The binder covered a mixed surface on FepC, the ferric enterobactin transport ATP-binding protein of Paenibacillus sp. UNCCL117: a leucine-rich strand, the acidic turn after it, and a largely hydrophobic helix face.

Target: MALAQQTDILLLDEPTTYLDISYQIEILDLLTDLNRRRGTTIVMVLHDINLSARYADYIFALRKGKLIAQGSPDQVITSELIDTVFGLDCQVIKDPVSHSPFIIPKGRHYVNA

Starting antibody Fv: VH: QVQLQQPGAELVKPGASVKMSCKASGYISPLEAFTWVKQRPGQGLEWIGDILYGTGKTNYNEKFKSKATLTVDTSSSTAYMQLRSLTSEDSAVYYCARRDVLGRLGGSDYDYWGQGTSVTVSS VL: DIVLTQSPVSLAVSLGQRATISCRASESLSGSFSSRLYWYQQKPGQAPKLLIYRASNLQSGIPARFSGSGSRTDFTLTIHPVEADDVATYYCQQQRSLPFTFGGGTKLEIK

This is the structural model for those sequences.
Amino acid sequence: MALAQQTDILLLDEPTTYLDISYQIEILDLLTDLNRRRGTTIVMVLHDINLSARYADYIFALRKGKLIAQGSPDQVITSELIDTVFGLDCQVIKDPVSHSPFIIPKGRHYVNA
Amino acid sequence: QVQLQQPGAELVKPGASVKMSCKASGYISPLEAFTWVKQRPGQGLEWIGDILYGTGKTNYNEKFKSKATLTVDTSSSTAYMQLRSLTSEDSAVYYCARRDVLGRLGGSDYDYWGQGTSVTVSS
Amino acid sequence: DIVLTQSPVSLAVSLGQRATISCRASESLSGSFSSRLYWYQQKPGQAPKLLIYRASNLQSGIPARFSGSGSRTDFTLTIHPVEADDVATYYCQQQRSLPFTFGGGTKLEIK
Repeated sequence: MALAQQTDILLLDEPTTYLDISYQIEILDLLTDLNRRRGTTIVMVLHDINLSARYADYIFALRKGKLIAQGSPDQVITSELIDTVFGLDCQVIKDPVSHSPFIIPKGRHYVNA
Repeated sequence: QVQLQQPGAELVKPGASVKMSCKASGYISPLEAFTWVKQRPGQGLEWIGDILYGTGKTNYNEKFKSKATLTVDTSSSTAYMQLRSLTSEDSAVYYCARRDVLGRLGGSDYDYWGQGTSVTVSS
Repeated sequence: DIVLTQSPVSLAVSLGQRATISCRASESLSGSFSSRLYWYQQKPGQAPKLLIYRASNLQSGIPARFSGSGSRTDFTLTIHPVEADDVATYYCQQQRSLPFTFGGGTKLEIK
């Protein structure tokens, strides 16, 4: 007897790009509900690091088609990795809402406190 | 099979409002959106906006933001568009369509359109 | 707003020949893996009908003589061989950036 139950897999190409922030949150929350309620595996491309850290269970970080890092948000979203991969000087804090990593980019207009 | 039903025609007076329905049959995922499109006689298609079925969250074309109001009633699987302060420039066919809002790879998109509601604004 | 420019505005093609319709976007429509460019057919008195989704994917139930190609800003709808049933107006639409704009349309006739 074969119990081959296909788990639904949903592949999404930038599902939140060019939407306002409230709409982006609504979509990501609905996708989270779909995962929790039905067990659907969701693989998506997101360019927002902070949304990725907040909503992903597992992250693949790519640069020029090469896998640079992978793991949980805590493992991937570090100031060292972000500087190495993106050339972005940043501070990483704990998001007070989600408790996931949160990137605060440092621009040329900020000075060290 | 027909997925979206719209009323065929509405005759209205200038300055009035009209609210038209788009009733879907069958199950609608919360991640689906109802899209509204305007077409004036002999002219092309204009995107008015969409509404996310599961939450009622809307996106409007700025051109129509003061003209149109989009709502959904999930208990009846019906989307609505209200047009206000009608003028002769609002005389057009208005289509609703059901689309998946996701950038999905690997599958076909839905392509379900209503047959349109013809709105005529005259004195 | 992303402007979509279709060319030609109209064309007449003999039965059995190739029709080629162009859609040019004012900005790139490419995501990471796909372009959000859609082609519709509209016959008089009817709702639009989706032919091609995400630039090159043939919608279920559409004959294989319809095809889409292109990327970034330049896209093409090809009909080969053209049949009498193909008399219609064809529209491209982008769904990359709000508002989701349409091209001006291309009217296909049989000569």

Numbering runs sequentially along each chain. All structures and outcomes here were computed, and none was measured.

## Variant 1

The first mutation put leucine in place of light-chain Gly31, which grazed target Asp13 and Glu14 from CDR-L1. Predicted binding was improved, and this became the working design. Leucine packed against both residues and target Thr17, probably filling space that glycine left empty. Light-chain Arg96 traded its salt bridge with target Glu14 for a hydrogen bond to target Tyr18.

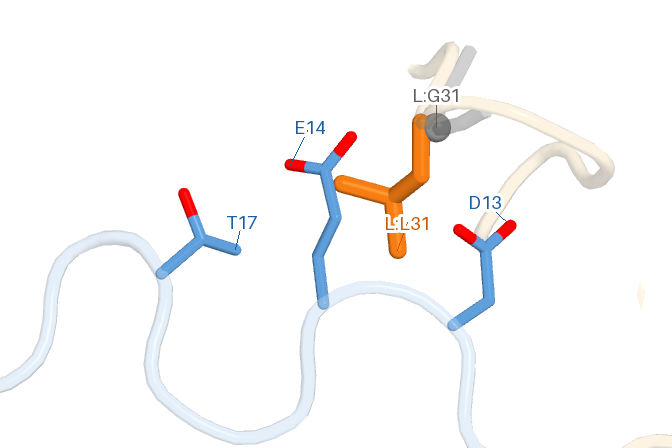
Leucine (orange) in place of light-chain Gly31 (gray), with target Asp13, Glu14 and Thr17 (blue). These views use one predicted model apiece and draw its polar contacts as dashes; the text follows the consensus of the predictions, so the two can differ.

## Variant 2

Tryptophan, phenylalanine and isoleucine went in place of heavy-chain Leu52, Lys57 and Asn59, all against target Tyr23, with valine in place of light-chain Leu98, near target Leu19. The variant was far inferior by the score and could not be placed reliably. Losing the lysine's bonds to target Asp20 and Ser22 may have contributed.

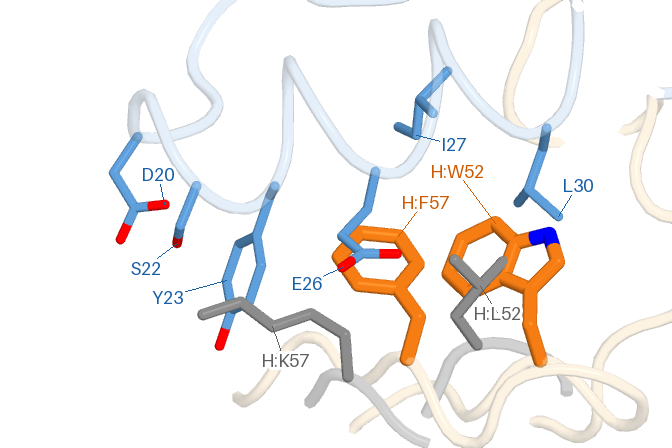
Heavy-chain mutations to Trp52 and Phe57, with target Asp20, Ser22 and Tyr23.

## Variant 3

The heavy chain took phenylalanine, threonine and tyrosine in place of Tyr27, Leu52 and Leu105, which touched the target's Arg38, helix and strand, respectively. Asparagine went in place of light-chain Ser34, a hydrogen-bond partner of target Asp13. The modelled interface deteriorated sharply, leaving no dependable geometry to explain why.

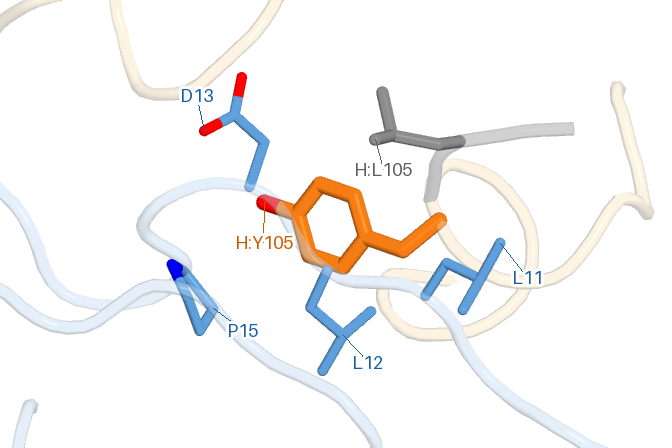
The heavy-chain Tyr105 mutation overlaid on the earlier pose, with target Leu11 and Asp13.

## Variant 4

Isoleucine and tyrosine went in place of heavy-chain Leu31 and Leu52, both against target Leu30. Leucine and proline went in place of light-chain Phe33 and Ser97, which touched target Val45 and Tyr18, respectively. Predicted binding was greatly reduced. The pose was uncertain, and no single mutation could be blamed.

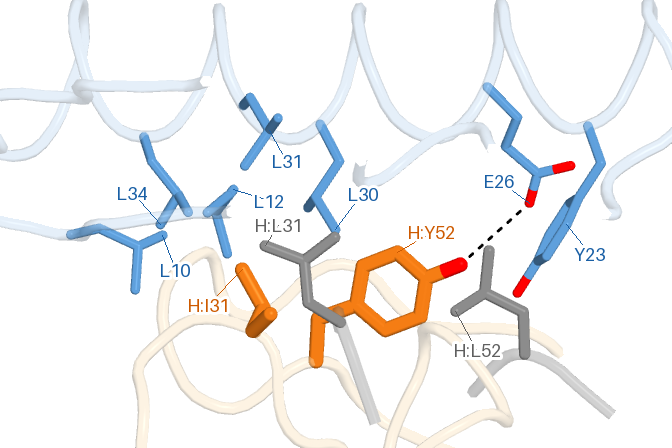
Heavy-chain mutations to Ile31 and Tyr52, with target Tyr23, Leu30 and Leu31.

## Variant 5

The light chain took threonine in place of Ser32, hydrogen-bonded to target Asp13, Glu14 and His47, and proline in place of Leu98, which brushed target Tyr18 and Leu19. The pair was predicted to be beneficial and was kept. Threonine preserved those bonds while packing against target Val45, and proline settled on target Leu19. Either nonpolar contact could have helped.

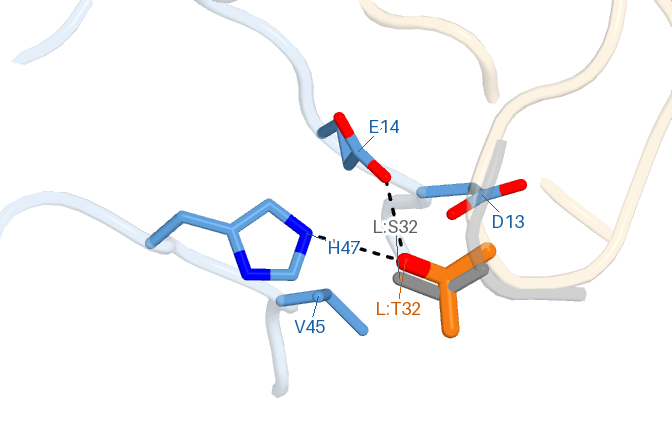
Threonine in place of light-chain Ser32, with target Asp13, Glu14, Val45 and His47.

## Variant 6

Valine went in place of heavy-chain Leu102, which lay against target Leu12 and Leu31. Arginine, tyrosine and leucine went in place of heavy-chain Tyr27, Gly54 and Thr58, which had little or no target contact. The modelled interface improved, and all four were carried forward. Valine packed against target Leu12 and Pro15, while the other three remained peripheral. A better CDR-H3 fit is plausible, but valine was never tested alone.

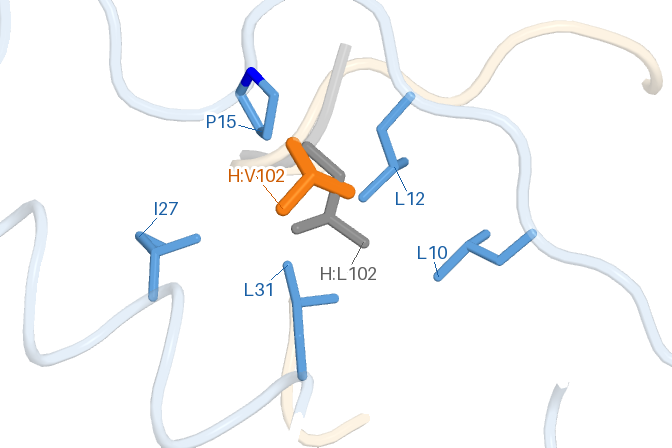
Valine in place of heavy-chain Leu102, with target Leu12, Pro15 and Leu31.

## Variant 7

Leucine went in place of light-chain Phe33, which rested on target Asp13 and Val45. Predicted binding was essentially unchanged, and phenylalanine stayed. Leucine kept that packing and the backbone hydrogen bond to target Asp13, suggesting the ring was dispensable.

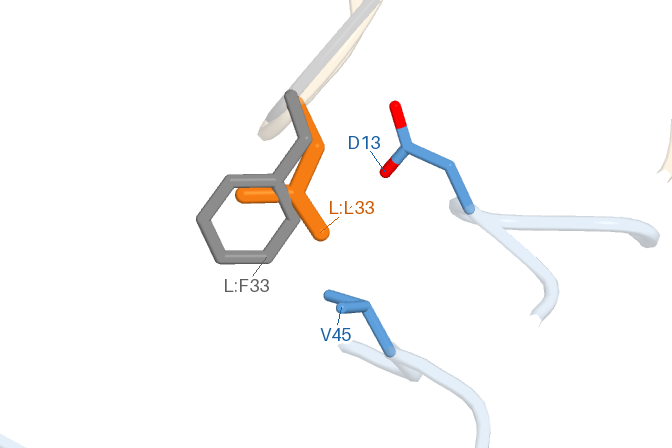
Leucine in place of light-chain Phe33, with target Asp13 and Val45.

## Variant 8

Leucine and tryptophan went in place of heavy-chain Asp50 and Leu52, beside target Tyr23. Phenylalanine went in place of both heavy-chain Leu105 and light-chain Leu31, which touched target Asp13. The combination was predicted to be strongly deleterious. No trustworthy pose emerged, though the added rings may have crowded the interface.

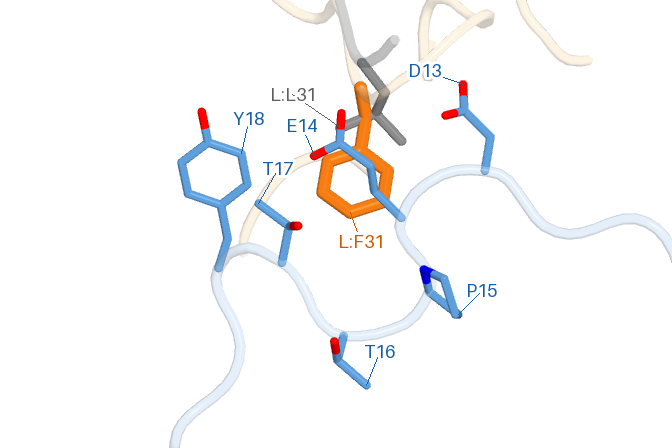
The light-chain Phe31 mutation overlaid on the earlier pose, with target Asp13 and Glu14.

## Variant 9

Glutamine went in place of heavy-chain Arg104, against target Leu10. The light chain took valine and tyrosine in place of Leu31 and Phe33, both against target Asp13, and glycine in place of Arg96, against target Tyr18. By the score, this was far inferior. Its placement was unresolved, so lost packing from the shortened side chains is only a guess.

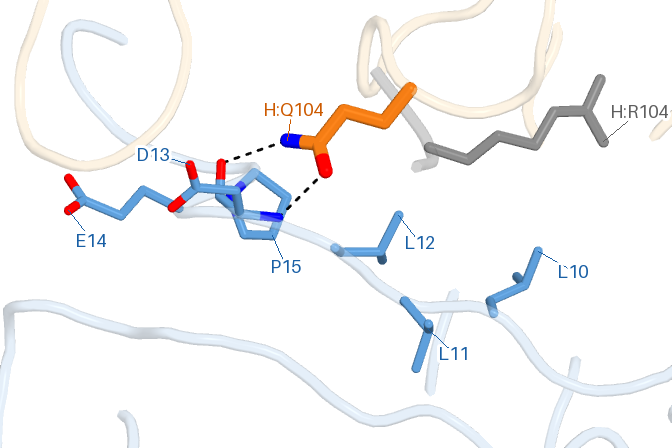
Glutamine in place of heavy-chain Arg104, with target Leu10 and Leu12.

## Variant 10

Aspartate went in place of heavy-chain Leu31, which contacted the target's own Leu31, and isoleucine and leucine in place of heavy-chain Leu58 and Arg99, which skimmed target Tyr23. Lysine went in place of light-chain Leu31, against target Asp13 and Glu14. Together they were predicted to diminish binding. Lysine gained a hydrogen bond to the backbone of target Glu14, but aspartate made only glancing contact with target leucines. A charge beside that greasy patch was a likely cost.

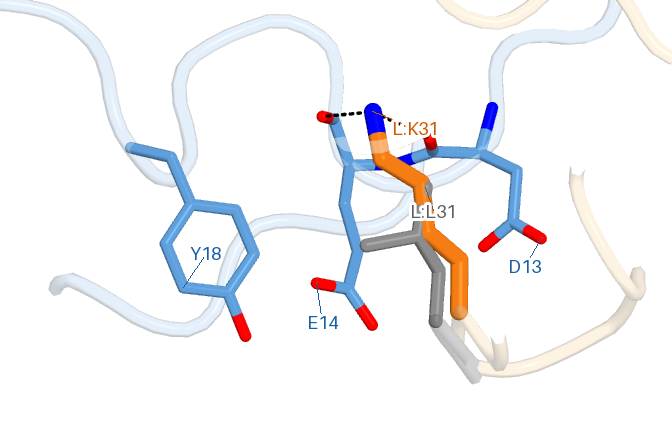
Lysine in place of light-chain Leu31, with target Asp13, Glu14 and Tyr18.

## Variant 11

This variant had valine in place of heavy-chain Arg104, which leaned on target Leu10. It was predicted to be neutral and was not adopted. Valine touched target Leu10 and Leu12, so nonpolar contact probably mattered more here than charge.

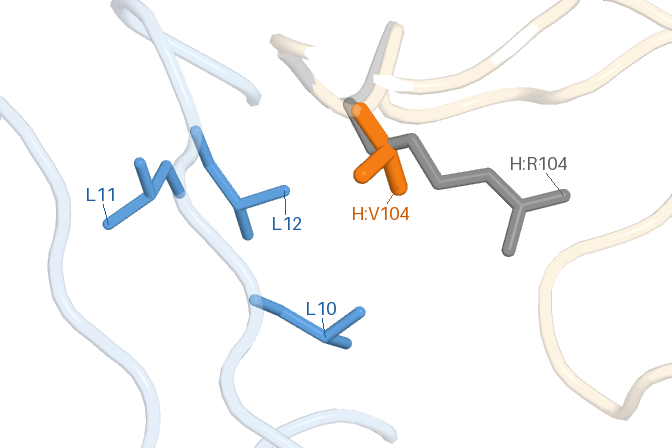
Valine in place of heavy-chain Arg104, with target Leu10, Leu11 and Leu12.

## Variant 12

Phenylalanine went in place of heavy-chain Leu31, against target Leu31. Predicted binding was reduced. The ring reached target Leu30, Leu31 and Leu34, while heavy-chain Lys57 lost its packing against target Ser22. The extra bulk may have shifted the binder on the helix.

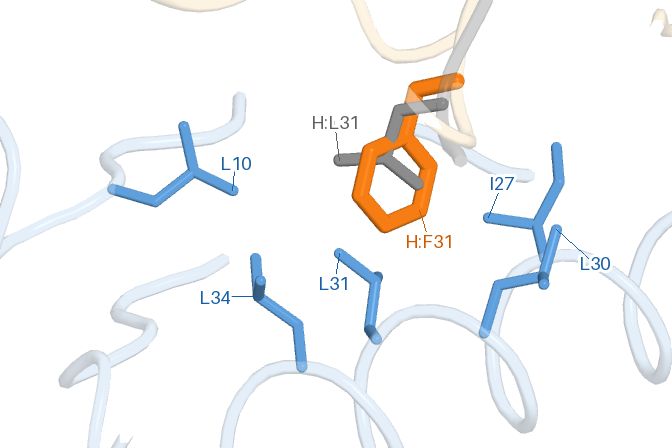
Phenylalanine in place of heavy-chain Leu31, with target Leu30, Leu31 and Leu34.

## Variant 13

Next came aspartate in place of heavy-chain Asn59, which lay on target Tyr23. The variant was about level by the score, and asparagine stayed. Aspartate kept the contact, presumably because its shape is so similar.

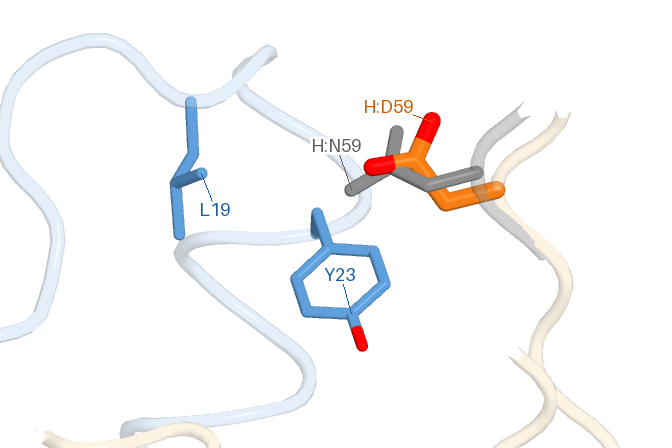
Aspartate in place of heavy-chain Asn59, with target Leu19 and Tyr23.

## Variant 14

Histidine, lysine and methionine went in place of light-chain Thr32, Arg36 and Ser97, which respectively bonded to the target's acidic turn, grazed its Asp13 and touched its Tyr18. Valine went in place of heavy-chain Leu58, near target Tyr23. The modelled interface deteriorated markedly. Histidine lacked threonine's backbone hydrogen bond to target Glu14, lysine made no lasting contact, and the other two kept their partners. Histidine's bulk may have displaced CDR-L1.

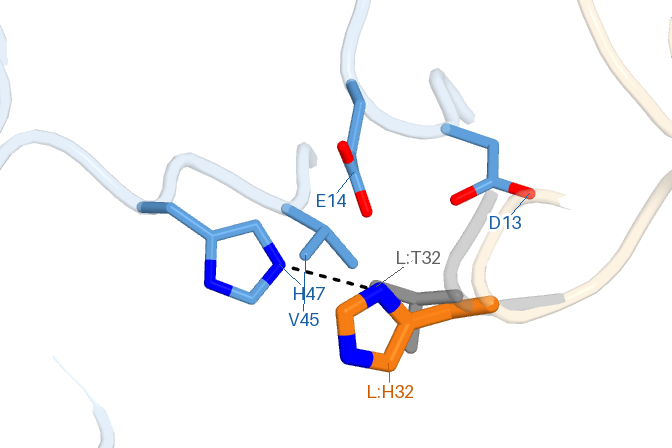
Histidine in place of light-chain Thr32, with target Glu14, Val45 and His47.

## Variant 15

The light chain took asparagine in place of Thr32, bonded to target Asp13, Glu14 and His47, and serine in place of Arg96, against target Tyr18. The pair was predicted to diminish binding severely. No reliable pose resulted, but either mutation could have sacrificed packing.

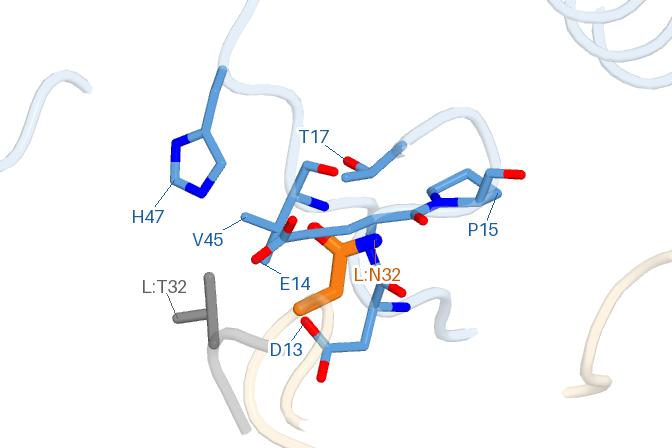
The light-chain Asn32 mutation overlaid on the earlier pose, with target Glu14 and His47.

## Variant 16

Tyrosine, histidine and glutamine went in place of light-chain Thr32, Phe33 and Ser34, all hydrogen-bonded to target Asp13, with phenylalanine in place of light-chain Ser97, against target Tyr18. Predicted binding was drastically reduced, and the binder's position became uncertain. Larger side chains may have disrupted the close approach to the acidic turn.

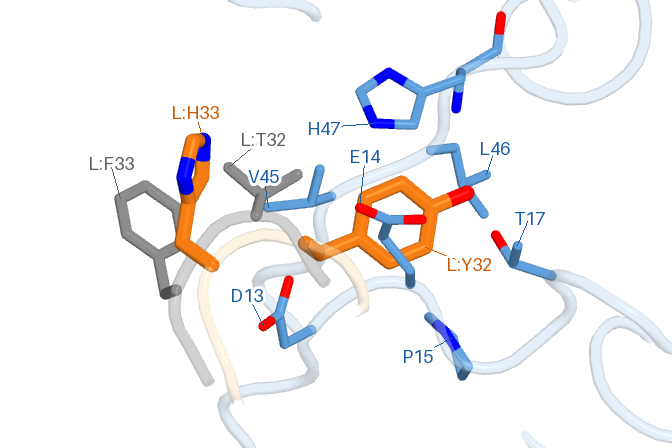
Light-chain Tyr32 and His33 mutations overlaid on the earlier pose, with target Asp13, Val45 and His47.

## What the predictions favor

The best design was variant 6, which included the mutations of variants 1 and 5 and was far superior to the start by the score.

Final Fv: VH: QVQLQQPGAELVKPGASVKMSCKASGRISPLEAFTWVKQRPGQGLEWIGDILYYTGKLNYNEKFKSKATLTVDTSSSTAYMQLRSLTSEDSAVYYCARRDVVGRLGGSDYDYWGQGTSVTVSS VL: DIVLTQSPVSLAVSLGQRATISCRASESLSLTFSSRLYWYQQKPGQAPKLLIYRASNLQSGIPARFSGSGSRTDFTLTIHPVEADDVATYYCQQQRSPPFTFGGGTKLEIK

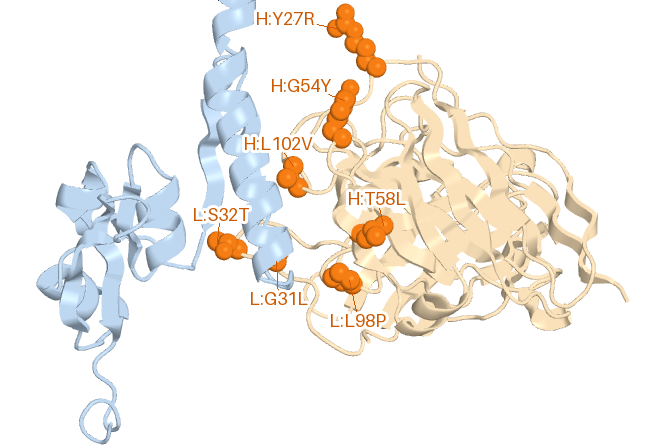
The final complex, with target pale blue, binder pale orange and mutated side chains as orange spheres.

At target Asp13 and Glu14, the predictions favor a closely fitted CDR-L1: leucine at light-chain 31, small hydroxyl side chains at 32 and 34, and phenylalanine or leucine at 33. Light-chain Arg96, Ser97 and Pro98 covered target Tyr18 and Leu19.

Along the target strand, they favor the backbone hydrogen bond from heavy-chain Leu105 to target Leu11, with nonpolar packing from heavy-chain Val102 and either arginine or valine at 104. On the helix, they favor leucine at heavy-chain 31 and 52, with heavy-chain Thr55 and Lys57 bonding to target Glu26 and Ser22.

The predictions argue against phenylalanine at heavy-chain 31, despite its wider contacts. They also discourage a negative charge there, replacing heavy-chain Leu52 or Leu105, and going larger than threonine at light-chain 32, although those mutations were tested only alongside others.